# A minibinder against an archaeal PUA-like domain protein

The starting design, a 71-residue minibinder, laid its first strand along an extended loop of its target and flanked that pairing with two helices. The target was the rRNA small subunit methyltransferase F RNA-binding PUA-like domain-containing protein of a Nitrososphaeria archaeon. All structures and binding outcomes here were computed, and none was tested by experiment.

Target sequence: MRILDHSSRKILEKLLYDQHGVRDAFREFVLVMGGDGKIRATTLETVEVAGKIRKVLQIGLYVAKYRKSKNEVFLSIDGSQLLNDQLTKNVVELSEEECREWMRGAPVKLSTDSYGKYVVGKIEKIYLGSARVSRDGKAYPQVAAWRRIPEE

Starting binder: MDRDDFDVILQGLDAGTPDVARLYYQSGQRAKERFEKKGNRPVVPVVFNAEDRNNPDAIVAEVERRIAALR

This is the structural model for those sequences.
């Protein structure tokens, strides 16, 4: 697990600005990234403490995942909730039915084709993380398996 | 049980806003549940505030105290 340096941080900020209109995403945090591309928001003191304690599994709040092969990023559920109304682009308002499908990890049909590659789902004031937009007109939620609601 | 029988999740706060604190707390509890279900080792999530951020040794002591209380 490594702290994102200045240049890597600027890449992330540019992607999130272009994708969701967020300026200086996560500016008050230190960002760390694991081998799986998951980005966690923490503090410098947390990283220091982690170096002094044995058997630390993880640090910080999972906020985004970087897909290196595609140079793409998407926000997690918690990342989208942390940013909340700073998200001004590529946000999809969901009905209650669409919210349930989204949280099951099932695709949701989009009402327009004007979205970018990733959208953030929202119901009322609750942000639900990201879905990947496909050419079939559907958004495919990127909700982690342990965050999904069961089908039955 | 000794210290090495426990795993730790560290959640540091930068600001005292209720939304940030809630996200860290909820994230730690979900991760504890997920990891414990996958393994036998108990997981201790620790959330600490901005005032503690200037004293890493105090935070280390608090983590160790919480683990000791579980033994």
């Amino acid at each position: 697990m490594r702290i994102l340096d200045h240049s890597s941080r600027k890449i992330l900020e540019k992607l999130l600005y272009d994708q969701h209109g967020v300026r200086d995403a996560f500016r008050e945090f230190v960002l760390v990234m694991g081998g799986d591309g998951k980005i966690r928001a923490t503090t410098l003191e947390t990283v220091e403490v982690a170096g002094k304690i044995r058997k630390v599994l993880q640090i910080g709040l999972y906020v985004a995942k970087y897909r290196k092969s595609k140079n793409e990023v998407f926000l997690s559920i918690d990342g989208s909730q942390l940013l909340n109304d700073q998200l001004t682009k590529n946000v999809v308002e969901l009905s209650e039915e669409e919210c349930r499908e989204w949280m099951r990890g099932a695709p949701v049909k989009l009402s327009t084709d004007s979205y970018g590659k990733y959208v953030v789902g929202k119901i009322e004031k609750i942000y639900l993380g990201s879905a990947r937009v496909s050419r079939d007109g559907k958004a495919y939620p990127q909700v982690a398996a342990w965050r999904r609601i069961p089908e039955e | 049980m000794d210290r090495d029988d426990f795993d730790v999740i560290l959640q540091g706060l930068d600001a005292g806003t209720p939304d940030v604190a809630r996200l860290y707390y909820q994230s730690g509890q979900r991760a504890k549940e997920r990891f414990e279900k996958k393994g036998n080792r108990p997981v201790v999530p620790v959330v600490f505030n901005a005032e503690d951020r200037n004293n890493p040794d105090a935070i280390v002591a608090e983590v160790e105290r919480r683990i000791a209380a579980l033994r």

Binder Val8 and Leu10 made backbone hydrogen bonds along the target's stretch from Lys55 to Gly60. The first helix reached target Leu61, Asp78 and Trp146, while the second lay against target Val49, Lys52 and Ile53. Each binder mutant was compared with the baseline, the best design up to that point.

## The paired strand and its flanking helices

R3K+V63Q replaced an arginine hydrogen-bonded to the backbone of target Arg54 and a second-helix valine resting on target Ile53. The mutant was predicted to bind far worse. No reliable complex emerged, so neither mutation could be singled out.

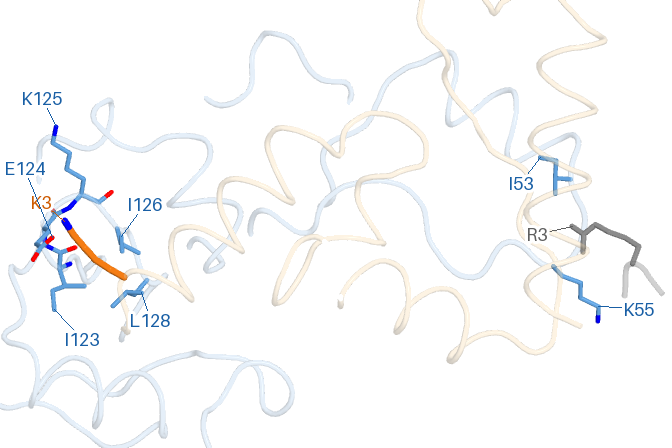
R3K, overlaid on the earlier pose near target Ile53 and Lys55, with the old side chain gray, the new one orange and target residues blue. Each close-up shows one of several predicted models, with close polar atoms joined by dashes; some don't hold up in repeat predictions, and the text doesn't count them.

Q11M changed a strand glutamine that hydrogen-bonded to the backbone of target Gly60. The predicted effect was positive, and the mutant became the baseline. Met11 lay against target Gly60 and Leu61, its backbone bonding to Gly60 and Thr42. A flexible, nonpolar side chain probably suited the leucine surface better than an amide.

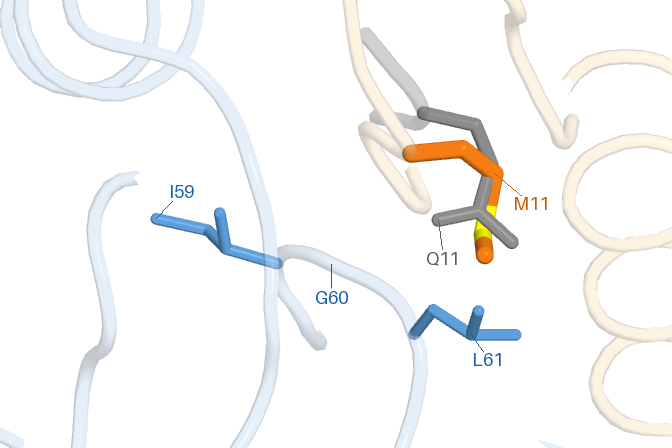
Q11M beside target Ile59, Gly60 and Leu61.

F6H+S27W+R34S altered a loop phenylalanine grazing target Lys55 and two first-helix residues: Ser27, marginally contacting target Leu61 and Asp78, and Arg34, against target Trp146. The calculation strongly disfavored it. Tryptophan may have been too bulky, but without a dependable pose this remained a guess.

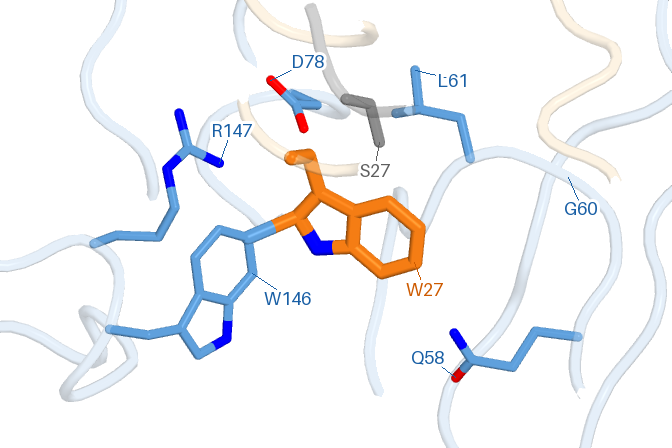
S27W near target Leu61, Asp78 and Trp146.

In L10D+M11T+V60L, the original Leu10 nestled among target Val49, Ala50, Ile53 and Val56, Met11 covered target Gly60 and Leu61, and Val60 met target Val49, Lys52 and Ile53. Predicted binding was much worse. The binder moved: Asp10 left the hydrophobic cluster for target Ile59, Thr11 only brushed Leu61, and Leu60 kept just Ile53. Charge at a nonpolar site was one plausible cause.

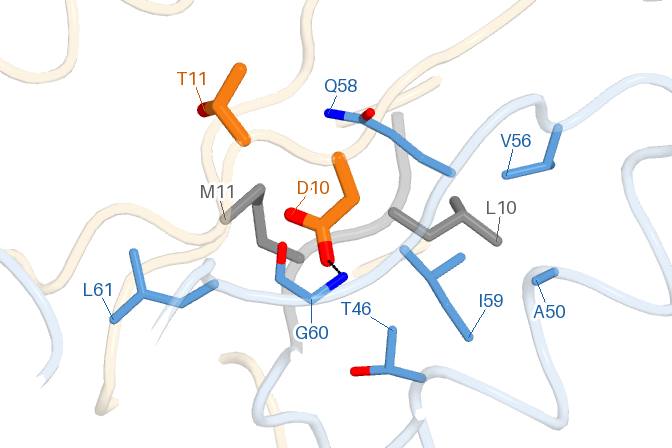
L10D+M11T among target Ala50, Val56, Ile59 and Leu61.

F35A removed a first-helix ring resting on target Leu57. Predicted binding was essentially unchanged, and the baseline stood. Ala35 scarcely reached the leucine, suggesting that this contact contributed little.

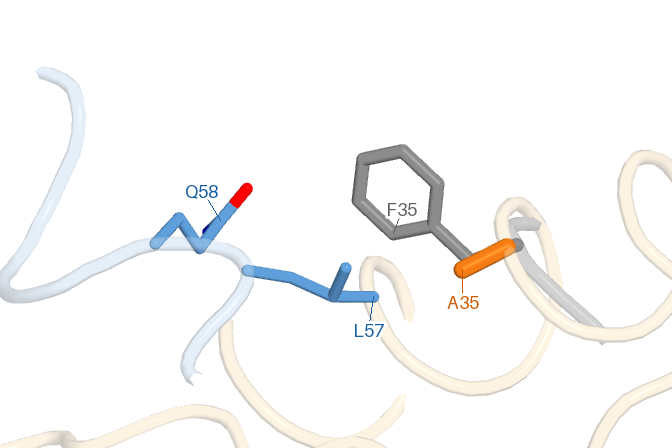
F35A beside target Leu57 and Gln58.

L10Q+L23V+F48Y changed Leu10 in its hydrophobic cluster, Leu23 against target Leu61, Asp78, Gln81 and Leu82, and second-strand Phe48 against target Thr46. It was computed to be highly unfavorable. No trustworthy pose was found; a polar amide in the cluster may have contributed.

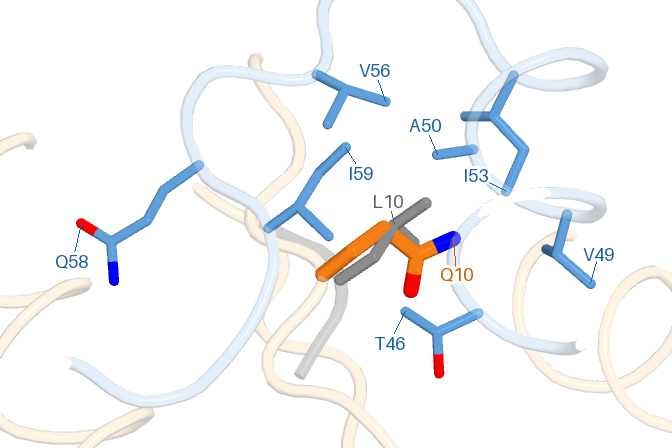
L10Q among target Val49, Ala50, Ile53 and Val56.

R34P replaced the helical arginine lying against target Trp146. This mutant was predicted to bind far worse. Pro34 still touched the tryptophan, but the binder shifted, Leu23 losing target Leu82 and Arg30 losing target Arg147. Proline lacks a backbone amide hydrogen and may have distorted the helix.

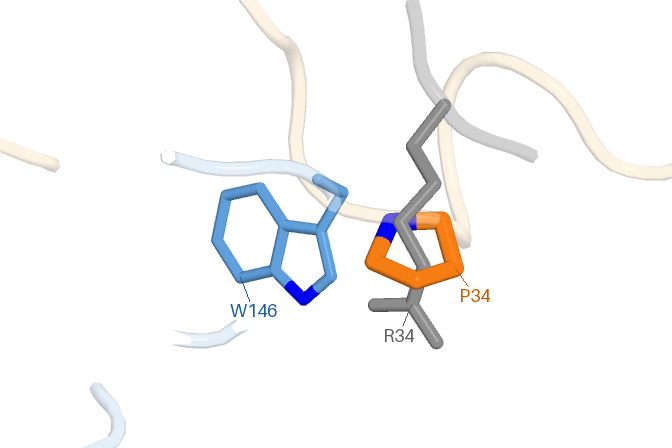
R34P beside target Trp146.

L13Y+L23I exchanged a strand leucine touching target Thr43 and the helix leucine facing target Leu61, Asp78, Gln81 and Leu82. The calculation favored the pair, which became the baseline. Ile23 kept the same partners, Tyr13 only skimmed target Phe29 and Thr43, and binder Ala50 gained target Glu45. These small differences did not clearly explain the improvement.

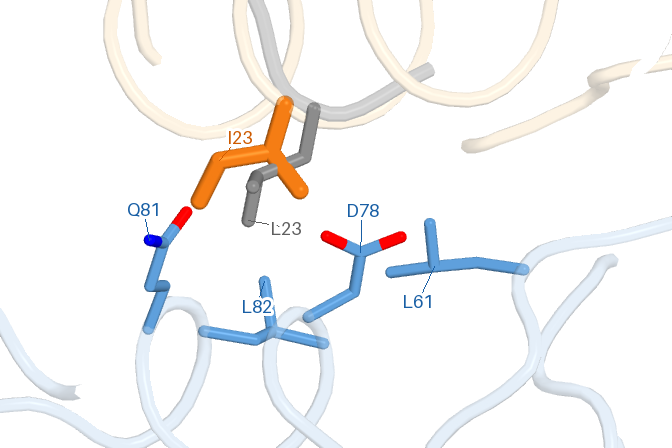
L23I facing target Leu61, Asp78, Gln81 and Leu82.

## Along the target's loop

V8F+D14S changed the strand valine, which rested on target Val56 and paired with the backbone of target Lys55 and Leu57, and a loop aspartate touching target Thr43 near the like-charged Glu45. The predicted effect was negative. Phe8 kept the pairing and Ser14 bonded to the backbone of target Glu28, but binder Arg3 and Val60 lost target Arg54 and Lys52, respectively. The larger ring may have displaced nearby contacts.

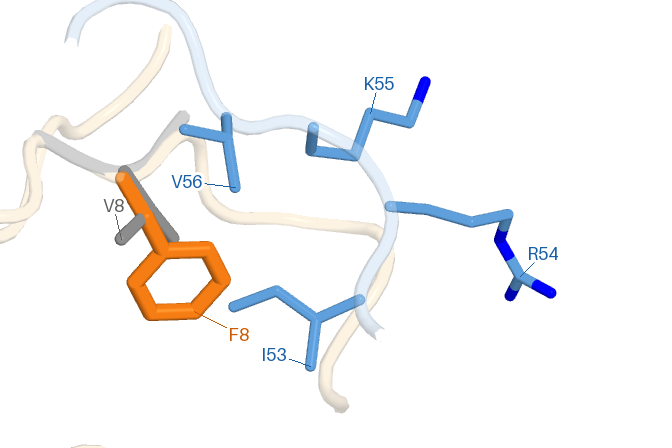
V8F near target Ile53, Lys55 and Val56.

D4W replaced a loop aspartate salt-bridged to target Arg54. The mutant was predicted to bind worse. Trp4 found no lasting partner, and binder Arg3 lost its hydrogen bond. The acid probably helped anchor this loop to a basic patch.

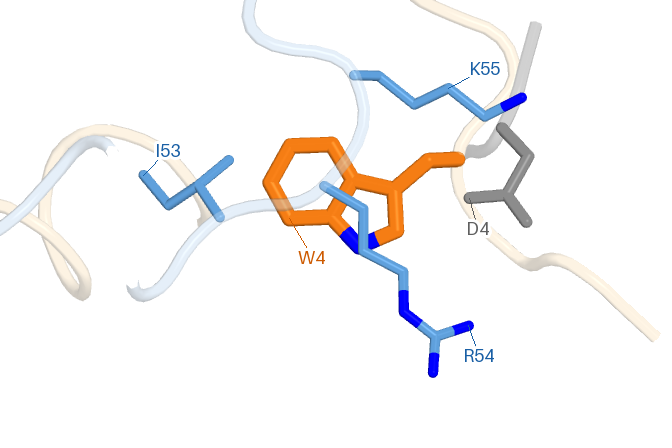
D4W near target Arg54 and Lys55.

L10S shortened the leucine surrounded by target Val49, Ala50, Ile53, Val56 and Ile59. It was computed to be unfavorable. Ser10 preserved the backbone bonds to target Gln58 and Gly60 but none of the packing, suggesting that the hydrophobic side chain mattered in its own right.

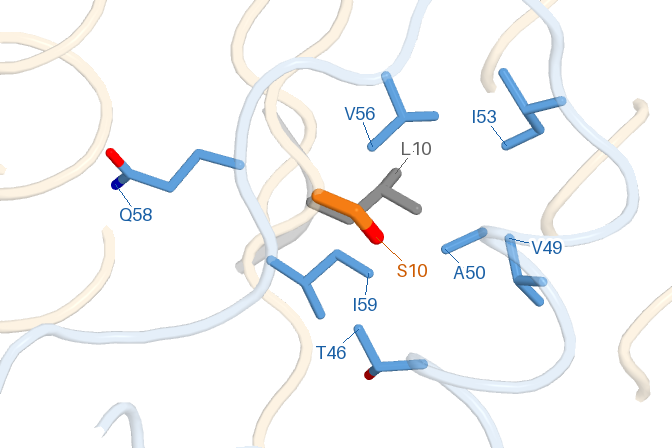
L10S among target Val49, Ala50, Val56 and Ile59.

V8F alone enlarged the valine lying on target Val56. The calculation strongly disfavored it. Phe8 added contacts with target Ile53 and Lys55, while binder Leu10 lost Ile53, Arg3 lost target Arg54 and Val60 lost target Lys52. The ring apparently gained contact at its neighbors' expense.

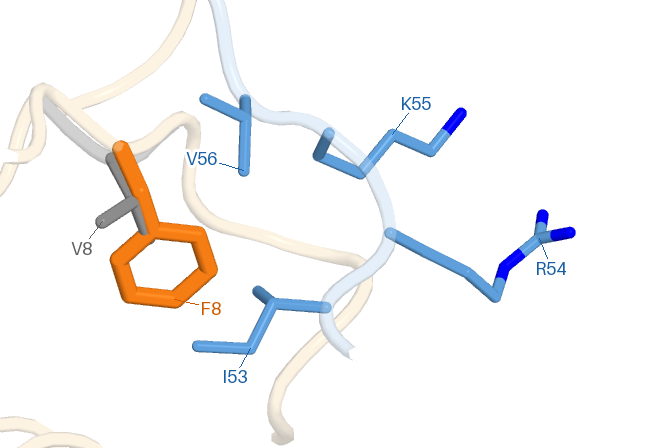
V8F with target Ile53, Arg54, Lys55 and Val56.

V8F+G16R+Y24F combined that mutation with changes to a loop glycine lacking steady contacts and a helix tyrosine that touched target Phe29 and Leu61 and hydrogen-bonded to the backbone of target Ala41. Predicted binding was worse. Arg16 reached target Glu28, Phe24 kept its packing without the hydrogen bond, and binder Val60 again lost target Lys52. Why both combinations suffered less than V8F alone was unclear.

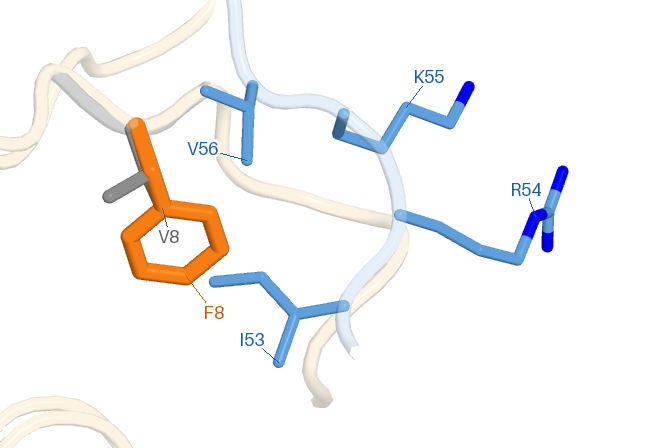
V8F alongside target Ile53, Lys55 and Val56.

## The target's acidic helix and the strand region

R53P+N54Y+I59K changed two loop residues, Arg53, by now without a steady partner, and Asn54, grazing target Glu45, along with second-helix Ile59, which touched target Val49. The predicted effect was positive, making this the baseline. Tyr54 lay against target Glu45 and Glu48 and hydrogen-bonded to the latter. Lys59 formed a salt bridge with Glu45, which Pro53 only brushed and the backbone of binder Asn55 now bonded. Donors and positive charge plausibly suited this acidic surface, though no mutation was tested alone.

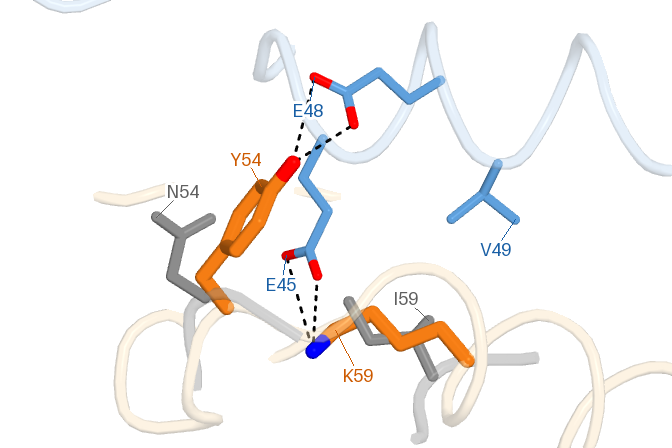
N54Y+I59K facing target Glu45, Glu48 and Val49.

D7L+N55M replaced a strand aspartate against target Leu57 and the loop asparagine whose backbone bonded to target Glu45. The mutant was predicted to bind much worse. Its placement was too uncertain to reveal why.

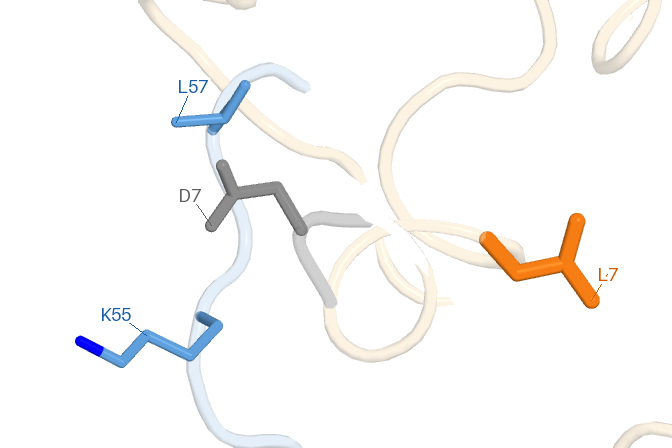
D7L, overlaid on the earlier pose near target Lys55 and Leu57.

L10F+R34Y+P53L altered the clustered leucine, the arginine on target Trp146 and the proline skimming target Glu45. It was computed to be very unfavorable. Tyr34 and Leu53 touched those same partners, but Phe10 lost both its packing and its backbone bonds, and binder Arg30 lost its salt bridge to target Asp78. The ring may not have fitted the leucine's space.

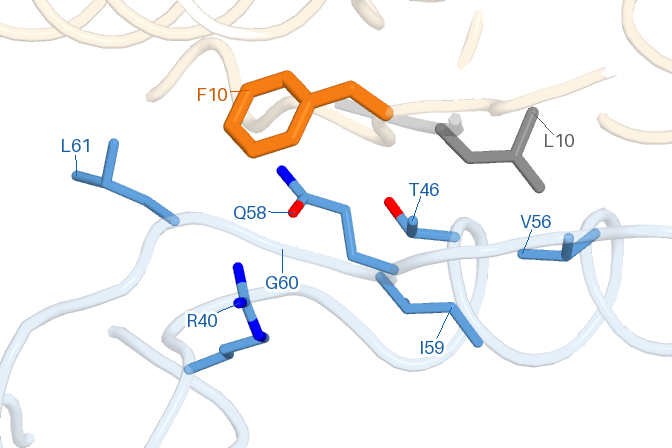
L10F near target Val56, Gln58, Ile59 and Gly60.

M11Q+R34H+Y54V changed the methionine on target Gly60 and Leu61, the arginine on target Trp146 and the tyrosine on target Glu45 and Glu48. The predicted effect was strongly negative. The binder repositioned, and of the new residues only His34 held its contact. Losing packing at two separate sites probably loosened the interface.

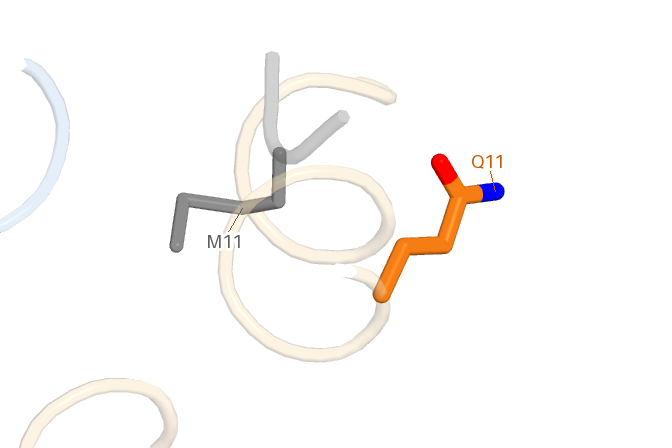
M11Q, with the old binder overlaid on the new pose and no target residue close enough to draw.

F6L replaced the loop phenylalanine at the fringe of target Lys55. The calculation disfavored it. Leu6 made the same faint contact, while binder Asp14 lost target Thr43 and Tyr54 lost its packing against target Glu48. The local contacts offered no explanation.

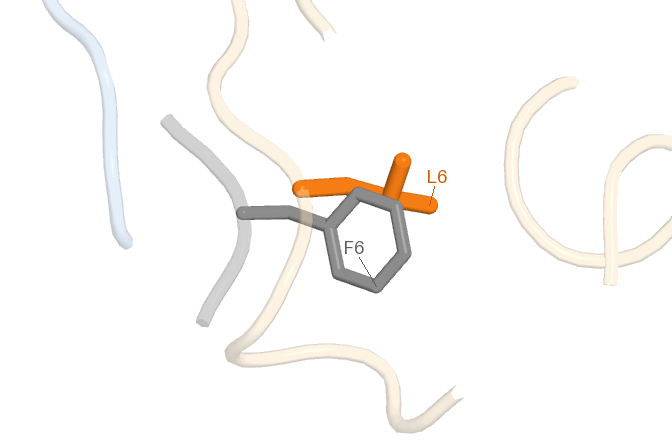
F6L, with no target residue close enough to draw.

## The interface as a whole

The best design carried Q11M+L13Y+L23I+R53P+N54Y+I59K. It was predicted to bind far better than the start, with a confidently modelled interface.

Final binder: MDRDDFDVILMGYDAGTPDVARIYYQSGQRAKERFEKKGNRPVVPVVFNAEDPYNPDAKVAEVERRIAALR

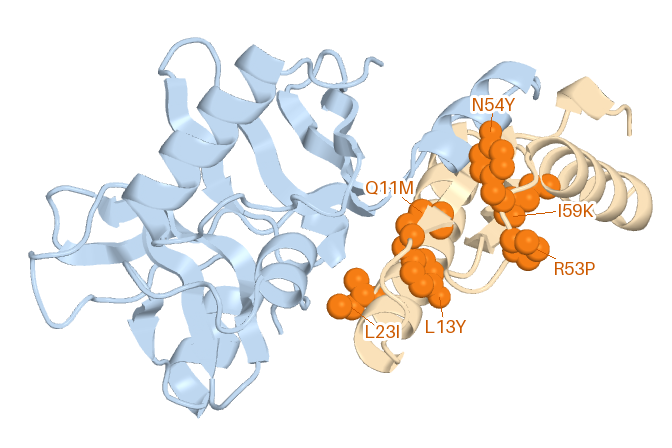
The final complex, with the target pale blue, the binder pale orange and side chains that differ from the start as orange spheres.

The predictions favored a binder strand paired with the target's loop from Lys55 to Gly60, carrying a compact valine at position 8, leucine in the hydrophobic cluster at 10, and methionine at 11 against target Leu61. They also favored Asp4 opposite target Arg54 and, less explicably, Phe6. Tyr13 and Ile23 were favored as a pair, and Pro53, Tyr54 and Lys59 as a group facing target Glu45 and Glu48. Binder Phe35 appeared dispensable.

The calculations argued against phenylalanine at binder position 8, tryptophan at 4, proline at 34 and serine at 10. Other polar or aromatic replacements for Leu10 were also disfavored, although only in combinations. Overall, the predictions favored well-fitted nonpolar side chains along the paired strand, with complementary charges and hydrogen bonds around it.